# Designing a minibinder against a DUF4864 protein

The target is a bacterial DUF4864 domain-containing protein.

Target sequence: MDLTDSDTIAIRYVIEHQLAAFLKDDQLSAFACASPGIQVQFRNPANFIQMVKISYPAVYRPRSVLFEEMTMIQGNITQPVLLLGPDGVPVRALYLMEKQPDTTWRINGCFLVPIEAEIS

Starting binder sequence: NELRKTLRKFVKFYIRKIEREGKKLTKEELIEEVIELILEHMGVPWMTEKDVEQLKELIREVAEEVLQ

In silico complex, binder last:
């Protein structure tokens, strides 16, 4: 994975910007962080933020946020973020990042991987 | 690397869960059920269909390794 320091900073900024938008319930700003593909899939900001509220409570209202070392999953540049959800249960969010033609970054997806302690 | 390790543990967990249910499954059927259970647990509504298929392939690779 050949990422510059500038890419790492930009990717972190986009994710932090979206997390801040969720805290303010600023659905327009949160949706603007999404890639074109995600925007087409959800069609409008209200559908998108509703999905996050229901399915990603640790992203919508995190108690703590820890950025982990970037990686690549099946060719997708991926930013893992360790989140503590409002119920106190930790999850690892894997943000799939997409670089845009104008060289900015957008979030092309996010899925949650349970933390090992939850499976014991 | 950490994701693959985590997926391996989930694959092993769900294989044991399916086996406790007593179902008679082929290897391919077992792998497909494990994939679906992991995706259901994690939830993937915030992914494109292309990326969901890529995640399924990663899980399949891990499951095939576990079942060797």
């Amino acid at each position: 994975m050949d990422l510059t320091d500038s890419d790492t900073i930009a990717i972190r900024y986009v994710i932090e910007h979206q997390l801040a938008a969720f805290l303010k319930d600023d659905q327009l700003s949160a949706f603007a962080c999404a890639s074109p593909g995600i925007q087409v899939q959800f069609r409008n900001p209200a559908n998108f933020i509703q999905m996050v509220k229901i399915s990603y409570p640790a992203v919508y209202r995190p108690r703590s946020v820890l950025f982990e070392e970037m990686t690549m999953i099946q060719g997708n540049i991926t930013q893992p973020v360790l989140l503590l959800g409002p119920d106190g249960v930790p999850v690892r969010a894997l943000y799939l990042m997409e670089k845009q033609p104008d060289t900015t970054w957008r979030i092309n997806g996010c899925f949650l991987v349970p933390i090992e302690a939850e499976i014991s | 690397n950490e994701l693959r390790k985590t997926l391996r543990k989930f694959v092993k967990f769900y294989i044991r869960k399916i086996e406790r249910e007593g179902k008679k499954l082929t290897k391919e059927e077992l792998i497909e059920e494990v994939i679906e259970l992991i995706l259901e647990h994690m939830g993937v509504p915030w992914m494109t269909e292309k990326d969901v298929e890529q995640l399924k392939e990663l899980i399949r690779e891990v499951a095939e390794e576990v079942l060797q």

Every structure and effect on binding described here comes from a computer model's assessment of the interface, not from measurement.

## The binder's loop and the helices around it

Round 1. The binder's loop residue T48 rests against the target's I38. Does the T48Y variant enhance binding?

Prediction: No, it reduces binding. The model cannot place the variant reliably, so its contacts are unknown, though tyrosine may be too bulky here. Only improvements are carried forward, so the starting binder remains the best design so far.

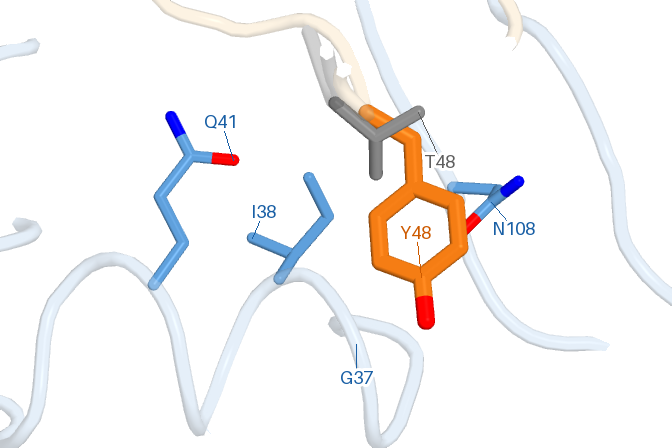
Binder edit T48Y, with the old side chain in gray, the new one in orange and target residues G37, I38, Q41 and N108 in blue. Here and below, any dashes link polar atoms that lie close in one sampled model; a bond that most other predictions lack is treated as absent in the text.

Round 2. The binder's loop residue W46 nestles among target residues including F22, I38, F48, M51, V52 and I107, with backbone hydrogen bonds to Y56 and C110. Would W46G likely compromise the binder's hold?

Prediction: Yes, likely compromising it severely. No dependable bound structure emerges. Glycine has no side chain, so it presumably leaves this largely hydrophobic pocket empty and makes the loop floppier.

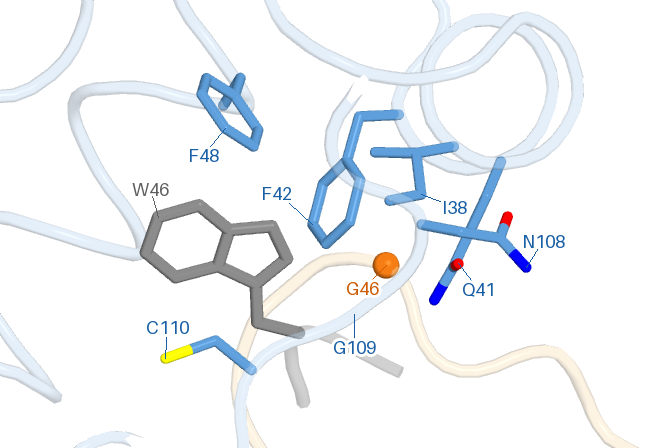
Binder edit W46G among target residues I38, F42, F48 and C110.

Round 3. The binder's H41 in helix 2 grazes target P114, its T48 meets target I38, and its Q54 in helix 3 hydrogen-bonds to target Q74 and N76. True or false: relative to the best design so far, H41I, T48S and Q54E together would favor binding.

Prediction: False; they would disfavor binding. The variant's placement is uncertain, and the loss cannot be assigned to any one edit.

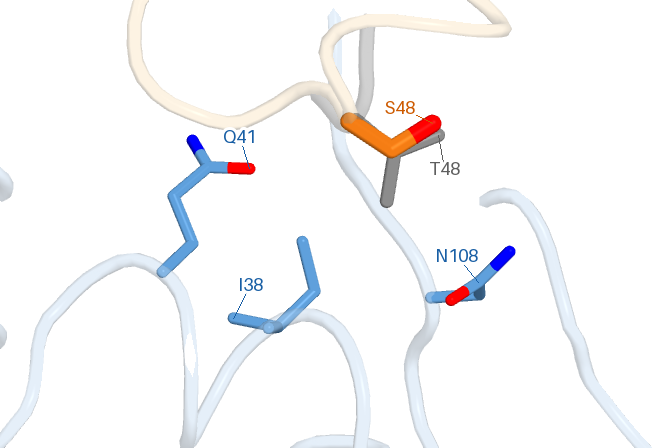
Binder edit T48S beside target residues I38, Q41 and N108.

Round 4. T48N puts an amide in place of the binder's threonine next to target I38. Does this variant enhance binding?

Prediction: No, it reduces binding. The new contacts are unresolved. With tyrosine also faring worse, the starting binder may depend on threonine's small, branched shape against the target's isoleucine.

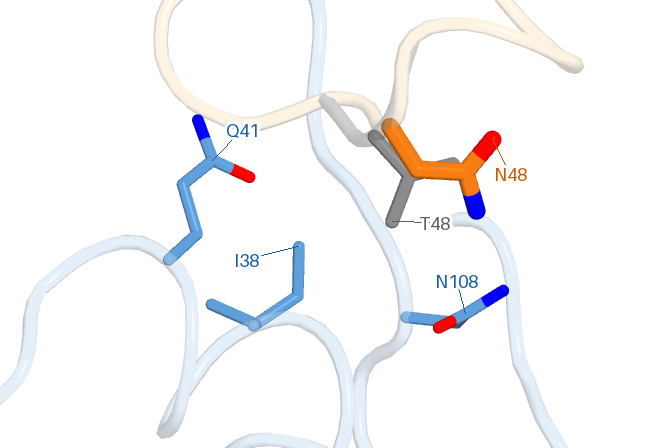
Binder edit T48N beside target residues I38, Q41 and N108.

Round 5. The binder's F10 in helix 1 lies against target P114 and I119. In its helix 3, L55 has no consistent partner and E61 brushes target Q74. Would F10S, L55S and E61Q likely compromise the hold?

Prediction: Yes, they would probably weaken it. The model settles on no clear arrangement. Trading two hydrophobic side chains for serines could harm the interface or the binder's own fold, but the effects cannot be separated.

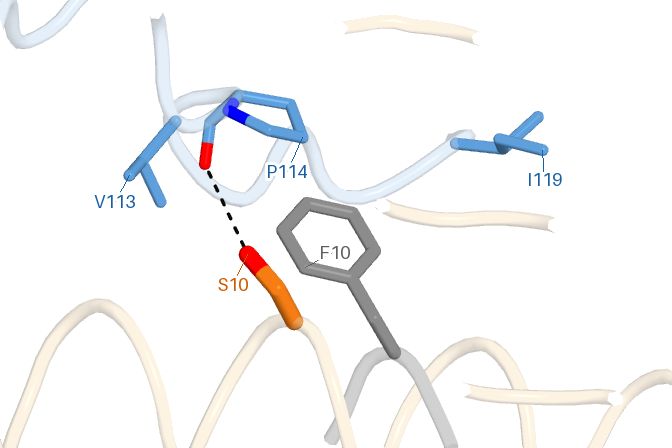
Binder edit F10S near target residues V113, P114 and I119.

Round 6. The binder's W46 occupies the pocket lined by target F48, M51 and V52. True or false: relative to the best design so far, W46V would favor binding.

Prediction: False; it would disfavor binding. The bound position is doubtful, although the setback is milder than with glycine. Valine is hydrophobic but probably too small to replace tryptophan's double ring.

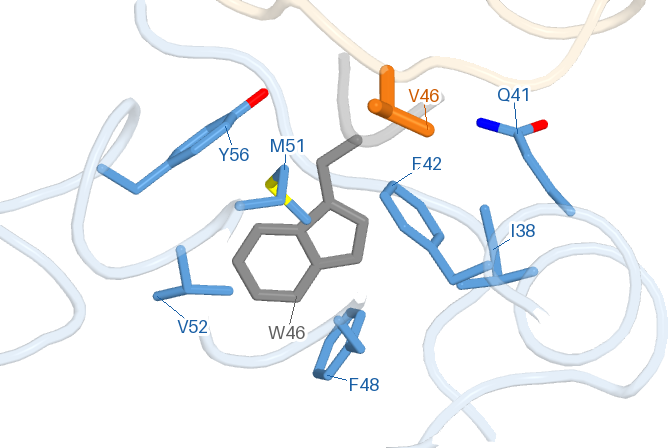
Binder edit W46V, laid onto the earlier design's pose, with target residues F48, M51, V52 and Y56.

Round 7. Near the start of helix 1, the binder's L3 contacts target I73, L94 and F111. Does the L3G variant enhance binding?

Prediction: No, it greatly reduces binding. There is no trustworthy structure to inspect, but glycine would leave this hydrophobic patch on the target's strands uncovered and might also fray the binder's helix.

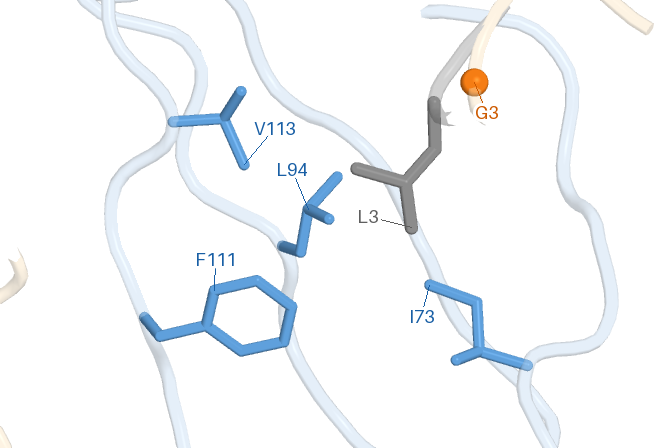
Binder edit L3G, laid onto the earlier design's pose, with target residues I73, L94, F111 and V113.

## Helix 3 and the rim of the pocket

Round 8. The binder's D51 in helix 3 touches target L96 and hydrogen-bonds to target N108. Would D51Q likely compromise the hold?

Prediction: Unlikely; the hold would probably tighten a great deal. Q51 still touches L96 and now bonds to the backbone of N108, while binder F10 loses target I119. The longer, neutral glutamine can donate a hydrogen bond and probably sits more comfortably beside leucine than a charged aspartate does. D51Q joins the best design so far.

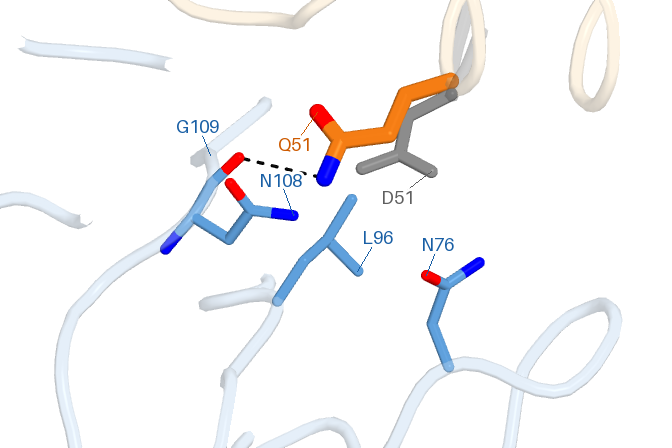
Binder edit D51Q with target residues N76, L96, N108 and G109.

Round 9. The binder's F10 meets target P114, and its Q51 engages target L96 and N108. Its loop residue M47 leans on target F111 and makes a backbone hydrogen bond to target Q41. True or false: relative to the best design so far, F10V, M47N and Q51T would favor binding.

Prediction: False; they would strongly disfavor binding. V10 touches target I119 instead, N47 adds contacts with target G109 and C110, and T51 trades its partners for F111. Losing the glutamine's bond or the methionine's hydrophobic surface may outweigh the gains, though this round isolates neither.

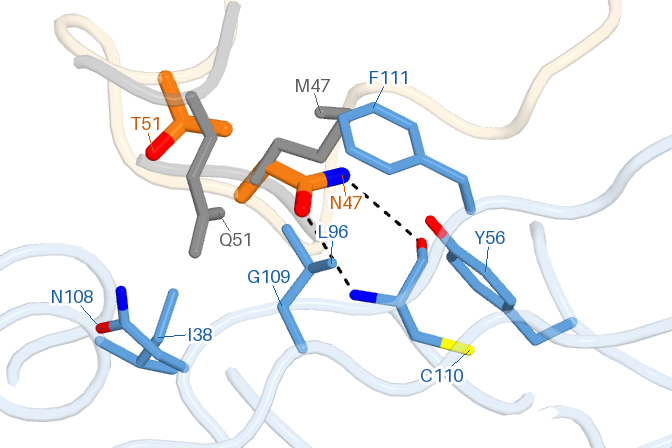
Binder edits M47N and Q51T with target residues L96, N108, G109, C110 and F111.

Round 10. The binder's loop residue P45 sits against target M51 and Y56, its backbone bonded to target Q41. Does the P45Y variant enhance binding?

Prediction: No, it reduces binding. Y45 keeps Q41 and M51 but exchanges Y56 for target S55. Contacts gained elsewhere, including a backbone bond between binder M42 and target L112, do not compensate. Proline's rigid ring may help shape the loop.

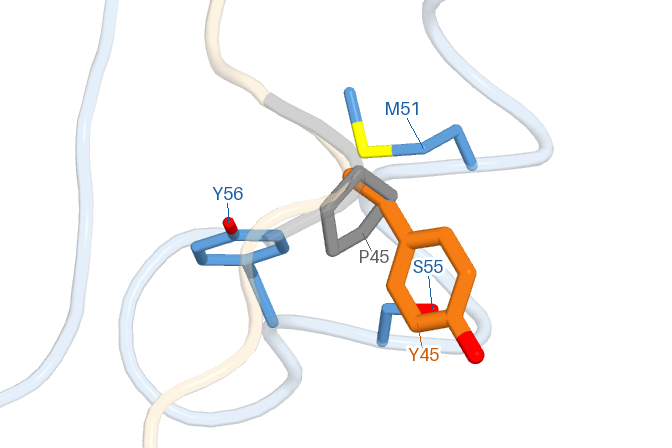
Binder edit P45Y with target residues M51, S55 and Y56.

Round 11. In helix 1, the binder's T6 touches target V113 and its K9 forms a salt bridge with target E116, while its loop residue W46 fills the pocket. Would T6I, K9I and W46G likely compromise the hold?

Prediction: Yes, and probably by a wide margin. The complex cannot be modelled with confidence. W46G alone is very damaging in round 2 and could explain this result, so little can be inferred about the other edits.

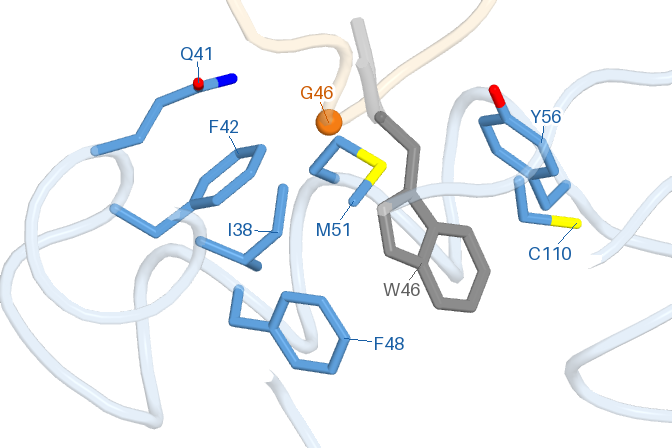
Binder edit W46G, laid onto the earlier design's pose, with target residues F48, M51, Y56 and C110.

Round 12. The binder's P45 contacts target Q41, M51 and Y56. True or false: relative to the best design so far, P45M would favor binding.

Prediction: False; it would disfavor binding. M45 retains only M51, although binder M42 and G43 gain backbone bonds to the target. An aromatic and a flexible replacement both fall short, which suggests that proline's compact, constrained shape matters.

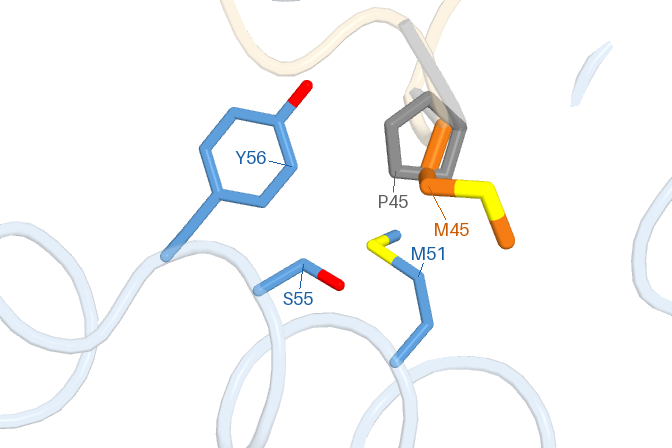
Binder edit P45M with target residues M51, S55 and Y56.

## Helices 1 and 2 along the target's strand

Round 13. The binder's M42 in helix 2 presses against target F111. Does the M42L variant enhance binding?

Prediction: Yes, it enhances binding. L42 keeps the same partner, and binder F10 and F13 both gain contact with target I119. Leucine is less flexible than methionine and may seat the helices more favorably. The best design so far now carries D51Q and M42L.

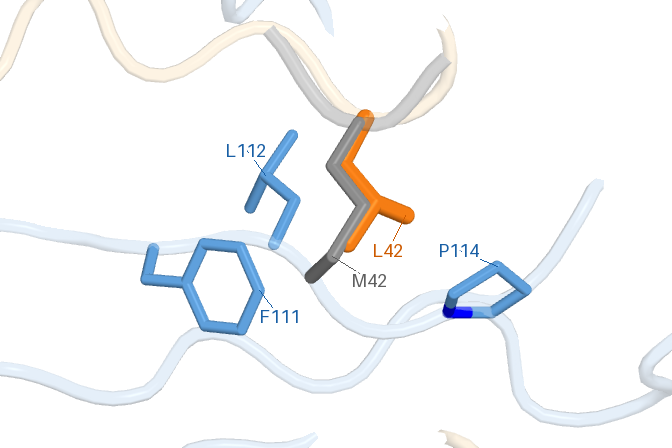
Binder edit M42L with target residues F111, L112 and P114.

Round 14. The binder's T6 in helix 1 rests on target V113. Would T6Y likely compromise the hold?

Prediction: Yes, likely compromising it badly. Y6 keeps V113 and also reaches target P114, so the contacts do not explain the loss. A large ring may simply fit poorly between the binder's helix and the target's strand.

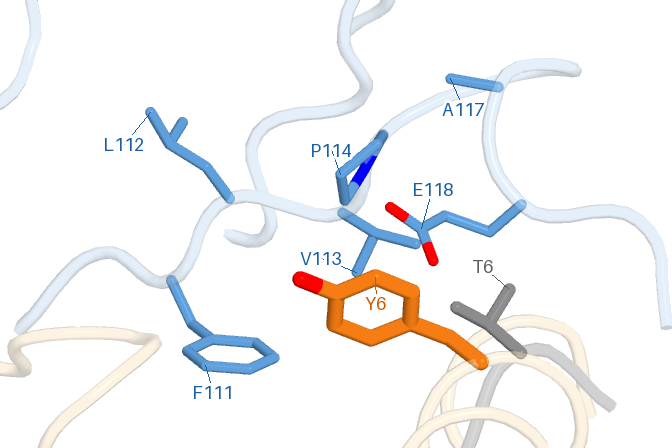
Binder edit T6Y with target residues F111, L112, V113 and P114.

Round 15. The binder's H41 in helix 2 currently makes no lasting contact with the target. True or false: relative to the best design so far, H41K would favor binding.

Prediction: False; binding would be essentially unaffected. K41 finds no stable partner either, which probably explains the indifference. Binder W46 gains a backbone bond to target Y56, while binder F13 loses target I119. The edit is set aside.

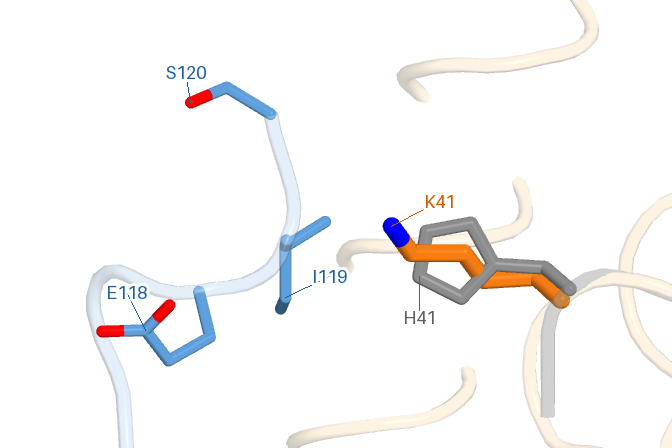
Binder edit H41K with target residues E118, I119 and S120.

## The residues flanking the binder's tryptophan

Round 16. The binder's T48 still touches target I38. With D51Q and M42L in place, does the T48N variant enhance binding?

Prediction: No, binding is about the same, and the edit is not kept. N48 only skims target Q41 and N108, and binder W46 gains a backbone bond to target Y56. The same edit is harmful in round 4, so the intervening changes may have made this position less important.

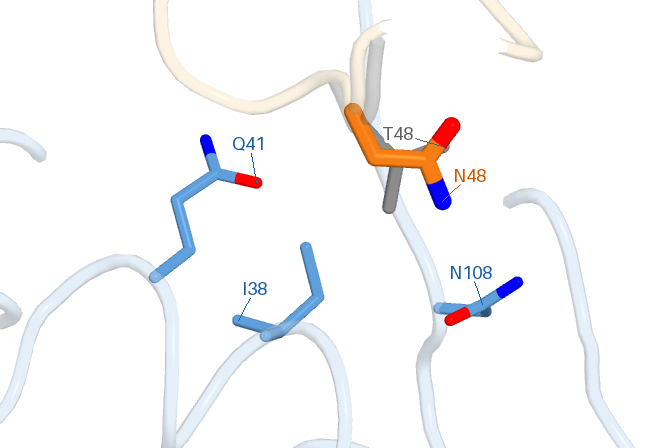
Binder edit T48N near target residues I38, Q41 and N108.

Round 17. The binder's T6 touches target V113, its M47 and L55 both lie against target F111, and M47 also bonds to target Q41. Would T6G, M47L and L55V likely compromise the hold?

Prediction: Yes, they would probably loosen it. L47 adds target G109 and C110 and V55 keeps F111, but G6 loses V113 and binder L3 slips off F111. Glycine may destabilize helix 1, although any of the edits could contribute.

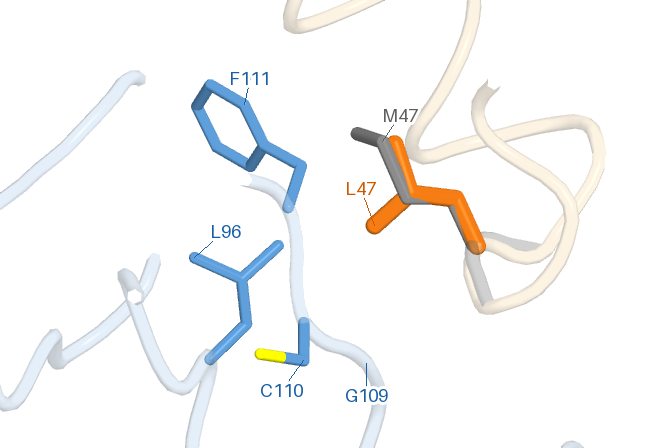
Binder edit M47L with target residues L96, G109, C110 and F111.

Round 18. The binder's F10 contacts target P114 and I119, its H41 lacks a regular partner, and its loop residue G43 just brushes target Y56. True or false: relative to the best design so far, F10M, H41K and G43K would favor binding.

Prediction: True, and strongly so; all three edits are kept. M10 preserves the old contacts, K41 grazes target L112 and P114, and K43 lies along Y56 and L112 with a backbone bond to Y56. Binder K9 regains its salt bridge to target E116 and binder L42 gains a backbone bond with L112, while binder T48 leaves target I38. Lysine's long hydrocarbon stem plausibly suits the surface beside position 43. H41K alone changes little in round 15, but neither G43K nor F10M is tested alone, so the credit belongs to the combination.

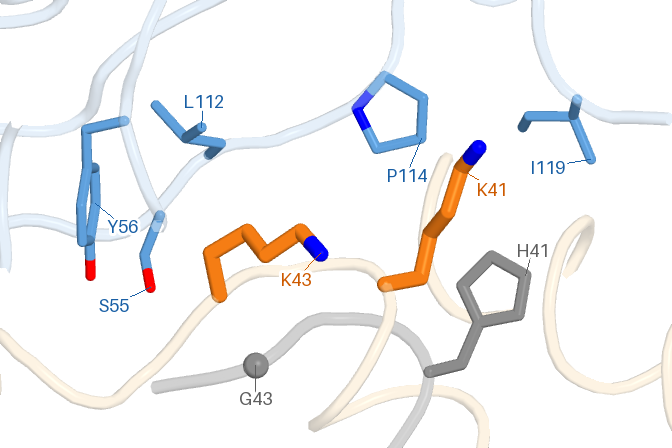
Binder edits G43K and H41K with target residues S55, Y56, L112, P114 and I119.

Round 19. The binder's M47 rests on target F111, its backbone bonded to target Q41. Does the M47N variant enhance binding?

Prediction: No, it sharply reduces binding. N47 keeps both contacts and binder V44 picks up F111, but binder L3 and L42 lose that ring, and L42's backbone bond with target L112 disappears. A short polar side chain probably unsettles the hydrophobic cluster around F111, consistent with round 9.

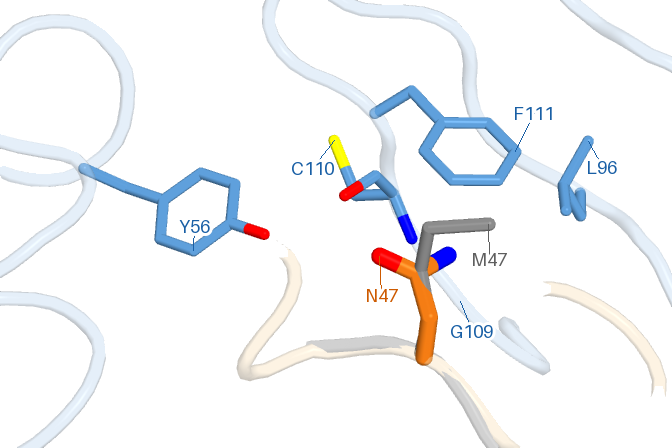
Binder edit M47N with target residues Y56, L96, G109, C110 and F111.

## The interface as a whole

The best design overall comes from round 18. It carries F10M, H41K, M42L, G43K and D51Q, and its predicted binding is far better than that of the starting binder.

Final binder sequence: NELRKTLRKMVKFYIRKIEREGKKLTKEELIEEVIELILEKLKVPWMTEKQVEQLKELIREVAEEVLQ

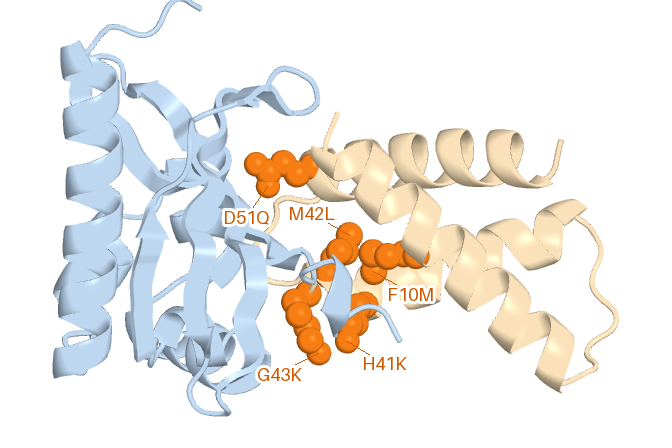
The final complex, with the target in pale blue, the binder in pale orange and the side chains that differ from the start as orange spheres.

What does this target want from a binder? The predictions favor a tryptophan at binder position 46, filling the hydrophobic pocket while its backbone bonds to target Y56 and C110. They also favor a hydrophobic cluster around target F111, supplied by binder L3, L42, M47 and L55, with leucine preferred over methionine at 42. Proline suits binder position 45, and neutral glutamine suits position 51, where it reaches the backbone of target N108.

Around this core, the favored binder combines M10 against target P114 and I119 with K41 and with K43 along target Y56 and L112. It keeps a small threonine at position 6, the salt bridge from K9 to target E116 and the hydrogen bond from Q54 to target N76, though the last two are never tested in isolation. Binder position 48 accepts asparagine in one improved design but not in the starting one.

The predictions argue against shrinking the binder's W46 or L3, replacing its P45 with tyrosine or methionine, putting polar asparagine at 47, or putting bulky tyrosine at 6. Added contacts alone are a poor guide, since several variants touch new parts of the target and are still predicted to bind less well.